Nanobody designs against ribosomal protein eS17

The target is small ribosomal subunit protein eS17 from a Thermoproteota archaeon.

Target sequence: MGRVKTKSVKRIAKYLLEMYPDAFNKDFQHNKQVLKEKSPVPLTKKERNKIAGYIVRLIKLKEKAIEKETEREQEEEVETEEQ

Starting nanobody (VHH), numbered sequentially along the chain and not by an antibody scheme: QVQLQESGGGLVQAGGSLTLSCAVSGLTFSIYSMGWFRQAPGKEREFVAAILAADRRTYYTDSVKGRFTISRDNAKNTVFLQMNSLKPEDTAVYYCAADIYVEDSAEFTEDDFNYWGQGTQVTVSS

The predicted pose of the binder on its target:
């Protein structure tokens, strides 16, 4: 069972997102397939599922950060124009 | 080429204040969470403070709460650490760190950050 610890799941996910930023998306099944092709180490099916799920979570986190910054820029532009 | 460049370190008397800066280039700064870590001689690098990109929430290790303030200026691609009421125990090399994929946490470690600066020395004399 799960020889990849939670810390290793996060490390592998971040590594793959840095190395292949366009290969992954928010589709869990797609990410599982990409992991079969791109993983730097052999993974069990259970490990692939954990990493694929974590990649979805990280992509959502990045999208949230982009969304929040866009909102701040719009607010800053309004404040600058009023001054 | 991602570069993180710390500045503002130096020698200061206990009870004094110091502001560290970290200028960041080669990335889209606004979507990166930023952190400060420190390493005293003979010790492991330890978390000091973080400011997350998505919600701008700040986190501090217990020993610096109320004394240190992390902030960021996205227009200048710079993160700051304001250090007040400095103690000799704060003597360390301070490192700036950055990563997109930083979740909120009760405890941050160096594994949470992918990019690092070279460090700036802070020495607090008694």
């Amino acid at each position: 069972m799960g020889r990849v610890k939670t810390k290793s799941v996060k490390r592998i996910a971040k590594y793959l997102l840095e190395m292949y930023p366009d290969a992954f998306n928010k589709d869990f099944q797609h990410n599982k397939q990409v992991l079969k092709e791109k993983s730097p180490v052999p993974l069990t099916k259970k490990e692939r599922n954990k990493i694929a799920g974590y990649i979805v979570r990280l992509i959502k986190l990045k999208e949230k950060a982009i969304e929040k910054e866009t909102e701040r820029e719009q607010e800053e532009e309004v404040e600058t124009e009023e001054q | 080429q991602v570069q993180l460049q710390e500045s503002g370190g130096g020698l200061v008397q206990a009870g004094g204040s110091l502001t560290l800066s970290c200028a960041v280039s080669g990335l889209t700064f606004s979507i990166y969470s930023m952190g400060w870590f420190r390493q005293a001689p003979g010790k492991e690098r330890e978390f000091v403070a973080a400011i997350l990109a998505a919600d701008r929430r700040t986190y501090y290790t217990d020993s610096v709460k109320g004394r240190f303030t992390i902030s960021r200026d996205n227009a200048k691609n710079t993160v700051f650490l304001q250090m007040n009421s400095l103690k000799p125990e704060d003597t360390a090399v301070y490192y700036c760190a950055a990563d997109i994929y930083v979740e909120d946490s009760a405890e941050f470690t160096e594994d949470d950050f992918n990019y690092w600066g070279q460090g700036t020395q802070v020495t607090v004399s008694s």

All structures and binding effects described here are computed predictions, and none has been measured.

1. The replacement S30G, in the nanobody's CDR1, is predicted to bind better than the starting design. S30 rests against the target's E69, whereas glycine, with no side chain, only grazes it. Farther away, the binder's E103 stops lying against the target's R57, although their salt bridge remains. Lost contacts do not explain a gain, but glycine may relieve crowding or let the loop take a shape that serine disfavors. This variant becomes the working design.

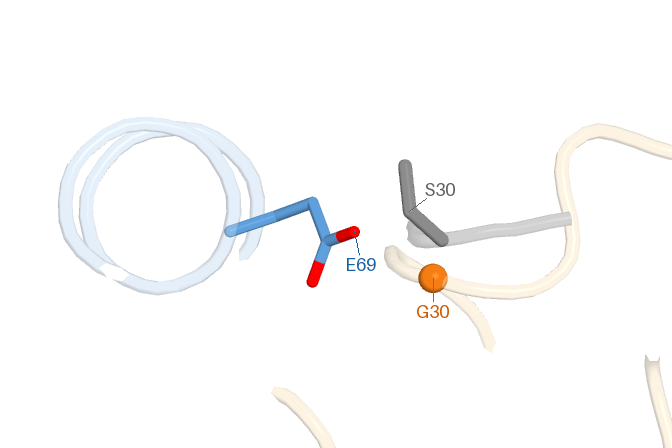
S30G beside the target's E69, with the old side chain in gray, the new one in orange and target residues in blue. Only one of the repeated predictions is pictured each time, with dashes for its possible hydrogen bonds; only those that persist from model to model count as bonds in the text.

2. With D111Q, in CDR3, predicted binding is about the same as for the working design. D111 forms salt bridges with the target's K7 and R11. The neutral glutamine gives these up and only brushes the target's K14. Exposed salt bridges often contribute little, because water solvates the separated charges well, and that may be the case here. The working design keeps D111.

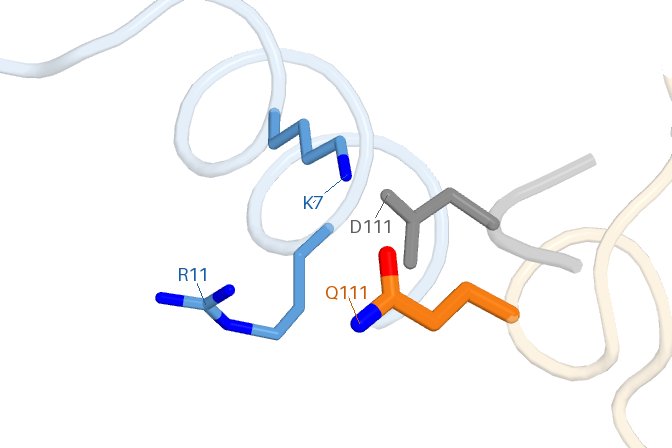
D111Q, shown with the target's K7 and R11.

3. I31T, in CDR1, brings a predicted loss. I31 lies against the target's A65 and I66, a small nonpolar patch among charged residues. Threonine still touches I66 but no longer A65, and the salt bridge between the binder's R56 and the target's E69 also disappears. The shorter, more polar side chain probably covers the patch less well and lets the neighboring loop shift. I31 stays.

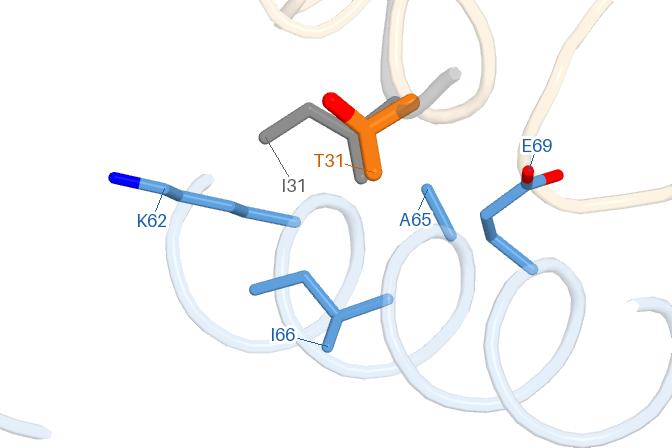
I31T, shown with the target's K62, A65, I66 and E69.

4. The CDR3 variant Y101G is predicted to bind far worse. Y101 sits against the target's K14, L17, L58 and K62, and its backbone makes a hydrogen bond to K14. The leucines and the hydrocarbon stems of the lysines offer a nonpolar surface for the ring. With glycine, the model cannot place the nanobody on the target reliably, so there are no new contacts to compare. Removing the side chain probably leaves that surface uncovered and loosens the loop as well. The replacement is dropped.

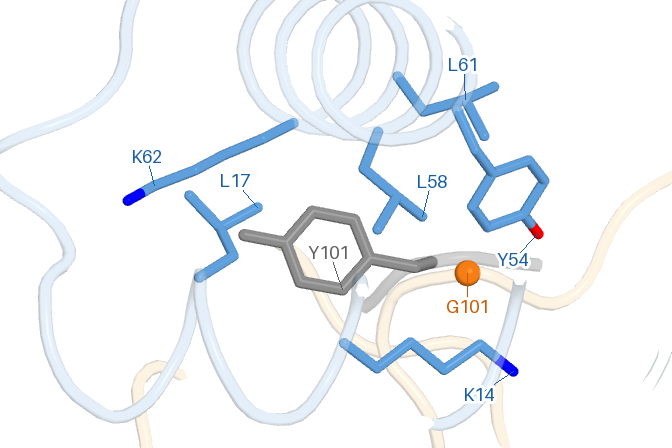
Y101G, shown with the target's K14, L17, Y54, L58, L61 and K62.

5. Y101F is predicted to bind worse than the working design. Phenylalanine lacks only the hydroxyl of tyrosine. It keeps the backbone hydrogen bond to the target's K14 and touches the same K14, L17, L58 and K62, so the contacts do not account for the loss. The result does suggest that making this side chain more hydrophobic is not enough in itself. The working design is unchanged.

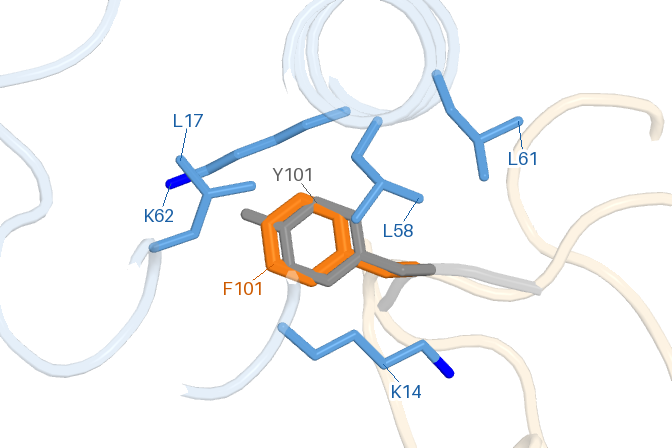
Y101F, shown with the target's K14, L17, L58, L61 and K62.

6. D111S leaves predicted binding essentially unchanged. Like glutamine, serine loses the salt bridges to the target's K7 and R11 and makes only faint contact with K14. Since a long and a short neutral side chain both do about as well as aspartate, the charge at this binder position appears dispensable. Neither offers an advantage, so D111 remains.

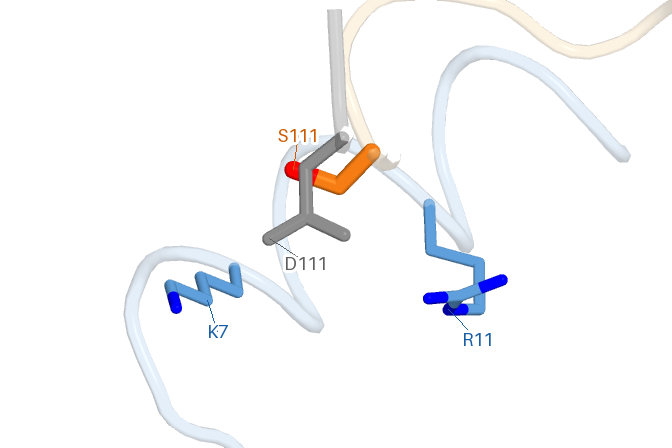
D111S, shown with the target's K7 and R11.

7. For G30N, the outcome is a predicted loss. Where the binder's G30 hardly reaches the target's E69, asparagine presses against it and forms a hydrogen bond. The extra contact does not pay off. Both serine and asparagine touch E69 more than glycine does, and both fare worse, which suggests that free space or backbone flexibility is worth more here than a polar contact. G30 is retained.

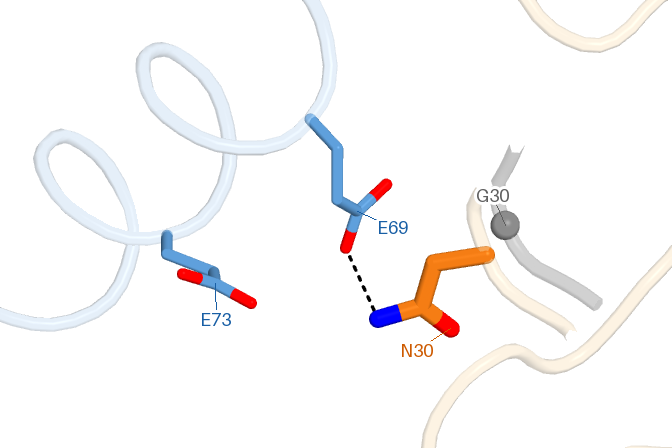
G30N, shown with the target's E69 and E73.

8. V102E, in CDR3, gives a large predicted loss. V102 has only marginal contact with the target's L61, and the glutamate variant has no dependable modelled position on the target. Although the target is rich in lysine and arginine, this replacement puts a charge near a leucine and directly beside the binder's own E103. The cost of shielding that charge from water, or a change in loop shape, could be responsible. V102 stays.

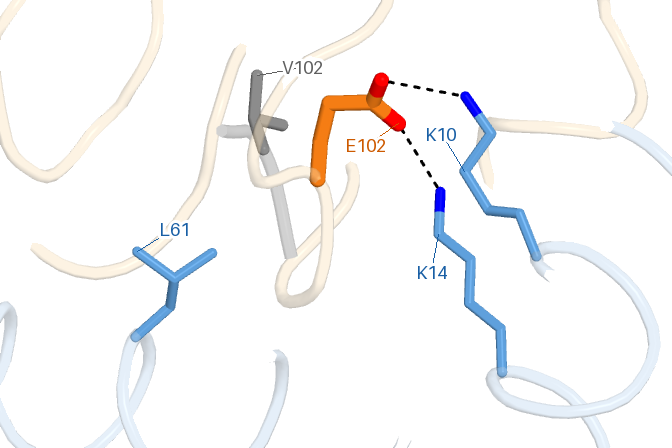
V102E, shown with the target's K10, K14 and L61.

9. The variant E103W, also in CDR3, is predicted to bind much worse. In the working design, E103 forms a salt bridge with the target's R57. Tryptophan can stack against arginine in some settings, but here no trustworthy complex emerges. It removes the negative charge and adds a bulky ring at once, and this variant cannot separate the two effects. The replacement is not kept.

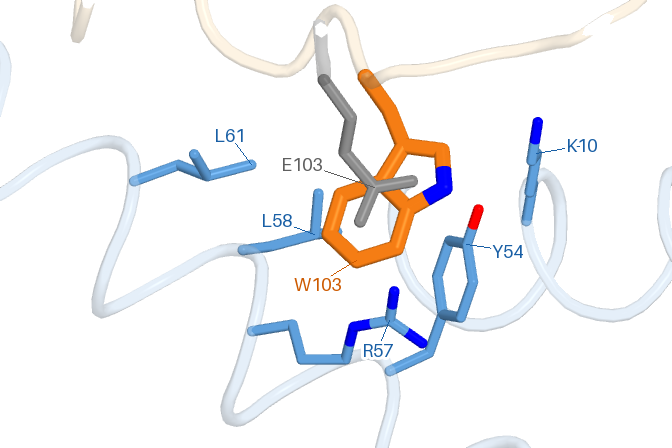
E103W, shown with the target's K10, Y54, R57, L58 and L61.

10. A large predicted loss follows from I100S, in CDR3. I100 leans on the target's K62, whose long stem can accept a nonpolar partner. With serine, the nanobody's placement becomes too uncertain to interpret. The effect is greater than the modest contact would suggest, so isoleucine may also support the loop that presents residues 101 to 103 to the target. I100 remains in the working design.

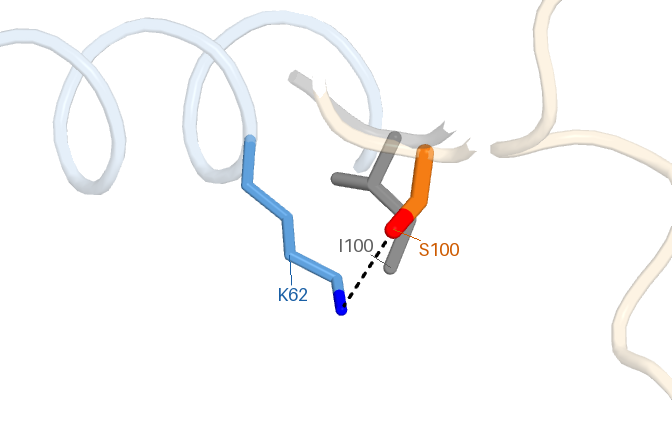
I100S, shown with the target's K62.

11. Y101L is predicted to bind better than the working design. Tyrosine touches the target's K14, L17, L58 and K62, whereas leucine settles against L58, L61 and K62. The backbone hydrogen bond to K14 passes from binder residue 101 to I100. The binder's Y32 gains a hydrogen bond to the target's E18, and its D99 gains a salt bridge with R11. In exchange, the binder's I31 leaves A65 and I66, and its A54 leaves K64. Changes this widespread suggest that the nanobody reseats itself, perhaps because leucine fits the nonpolar helical surface more closely than a flat ring does. This variant becomes the working design, carrying both S30G and Y101L.

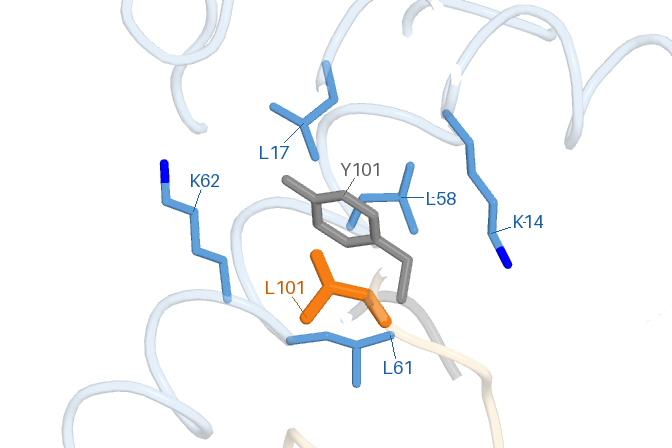
Y101L, shown with the target's K14, L17, L58, L61 and K62.

12. N114D, in CDR3, is predicted to bind far worse than the new working design. N114, which began with a hydrogen bond to the target's E18, now lies against R11. Aspartate is nearly the same shape and might be expected to pair with the arginine, yet the model finds no convincing arrangement for the complex. The old contact does not explain this. One possibility is that another negative charge disturbs a loop that already holds D99, D111 and D112. N114 is kept.

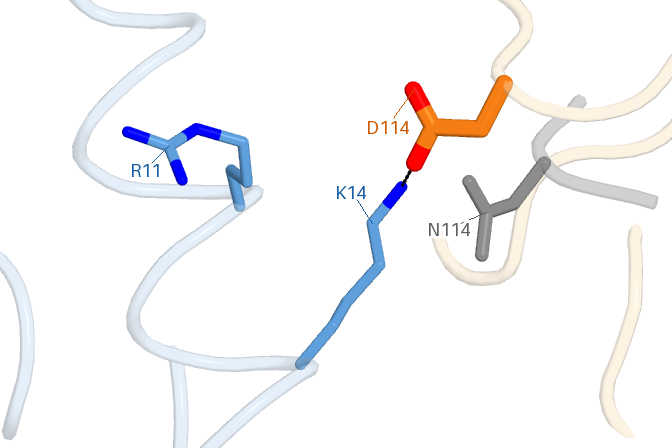
N114D, shown with the target's R11 and K14.

13. In CDR2, A53Y produces a large predicted loss. A53 just skims the target's A65, and with tyrosine in its place the binding geometry is unresolved. A light contact need not mean that there is room to fill. The ring may collide with the target's helix or with the nanobody's neighboring loops. The working design keeps A53.

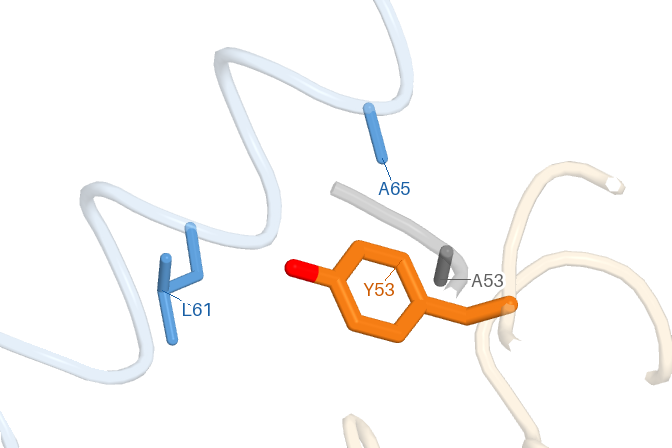
A53Y, shown with the target's L61 and A65.

14. Predicted binding is much worse with L101V. The binder's L101 nestles against the target's L58, L61 and K62, while the valine variant cannot be positioned with any assurance. Valine is also nonpolar, but it is shorter and branches next to the backbone, so it may fail to reach the same surface. Taken together, the replacements here suggest a requirement for shape: glycine and valine offer too little, and the aromatic rings fit less well than leucine. L101 stays.

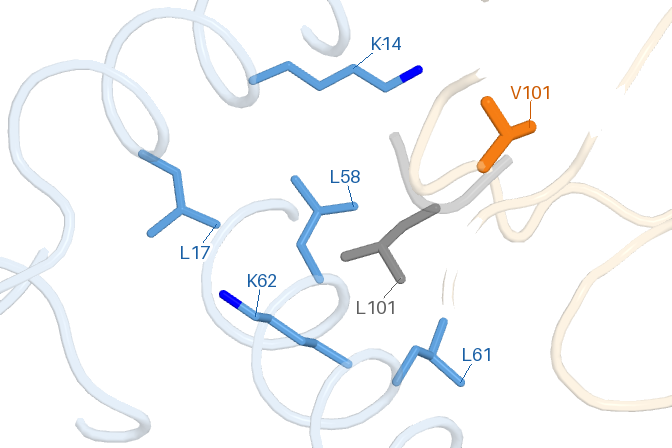
L101V, shown with the target's K14, L17, L58, L61 and K62.

15. E103S leads to a large predicted loss. In the current working design, the binder's E103 forms salt bridges with the target's K10 and R57, makes a hydrogen bond to Y54, and lies along Y54 and R57. Serine is uncharged and probably too short to maintain this network, and the variant yields no reliable complex. With a small side chain failing as tryptophan did, excess bulk cannot be the whole explanation at this position. E103 is retained.

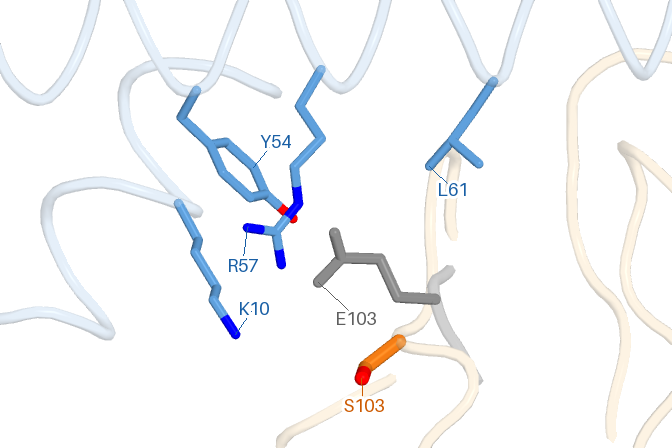
E103S, with the variant laid onto the earlier design's pose, shown with the target's K10, Y54, R57 and L61.

16. E103D is predicted to bind far worse. Aspartate preserves the negative charge that E103 presents to the target's K10 and R57, but it is shorter by a methylene group. Again the model leaves the nanobody's placement in doubt. Charge alone is therefore apparently insufficient, and glutamate's length may be needed to reach those residues and Y54 together. The replacement is discarded.

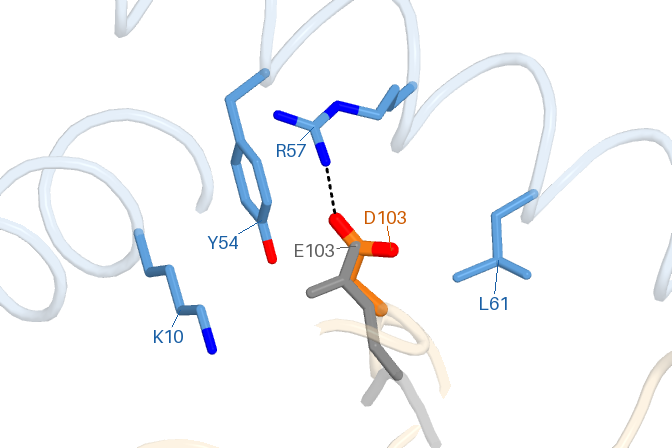
E103D, shown with the target's K10, Y54, R57 and L61.

The best design overall is the one from variant 11, with S30G and Y101L. It is predicted to bind far better than the starting nanobody, although its modelled interface is only moderately confident.

Final sequence: QVQLQESGGGLVQAGGSLTLSCAVSGLTFGIYSMGWFRQAPGKEREFVAAILAADRRTYYTDSVKGRFTISRDNAKNTVFLQMNSLKPEDTAVYYCAADILVEDSAEFTEDDFNYWGQGTQVTVSS

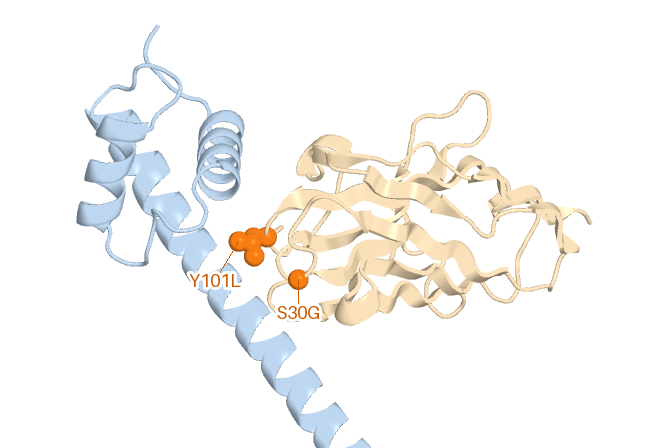
The whole final complex, with the target in pale blue, the binder in pale orange and the side chains that differ from the start as orange spheres.

On this helical face of eS17, the predictions favor a binder that grips mainly through CDR3. Position 101 does best with leucine against the target's L58, L61 and K62. Position 103 appears to need glutamate, with both its charge and its reach, to engage K10, Y54 and R57. Isoleucine is preferred over serine at 100, where in the final model it lies against K14, L17 and E18 and its backbone bonds to K14. Around this core, the binder's D99 pairs with R11 and K14, Y32 and Y115 bond to E18, and R56 and the framework residue N74 meet E69, though none of these was tested by replacement.

Elsewhere on the binder, the predictions favor glycine at 30, alanine at 53, valine at 102 and asparagine at 114. Isoleucine beats threonine at 31, and 111 tolerates neutral polar residues, both as tested before Y101L. The changes to avoid are shrinking the side chains at 100, 101 or 103, placing a large ring at 53 or 103, and adding negative charge at 102 or 114 simply because the target has basic residues nearby.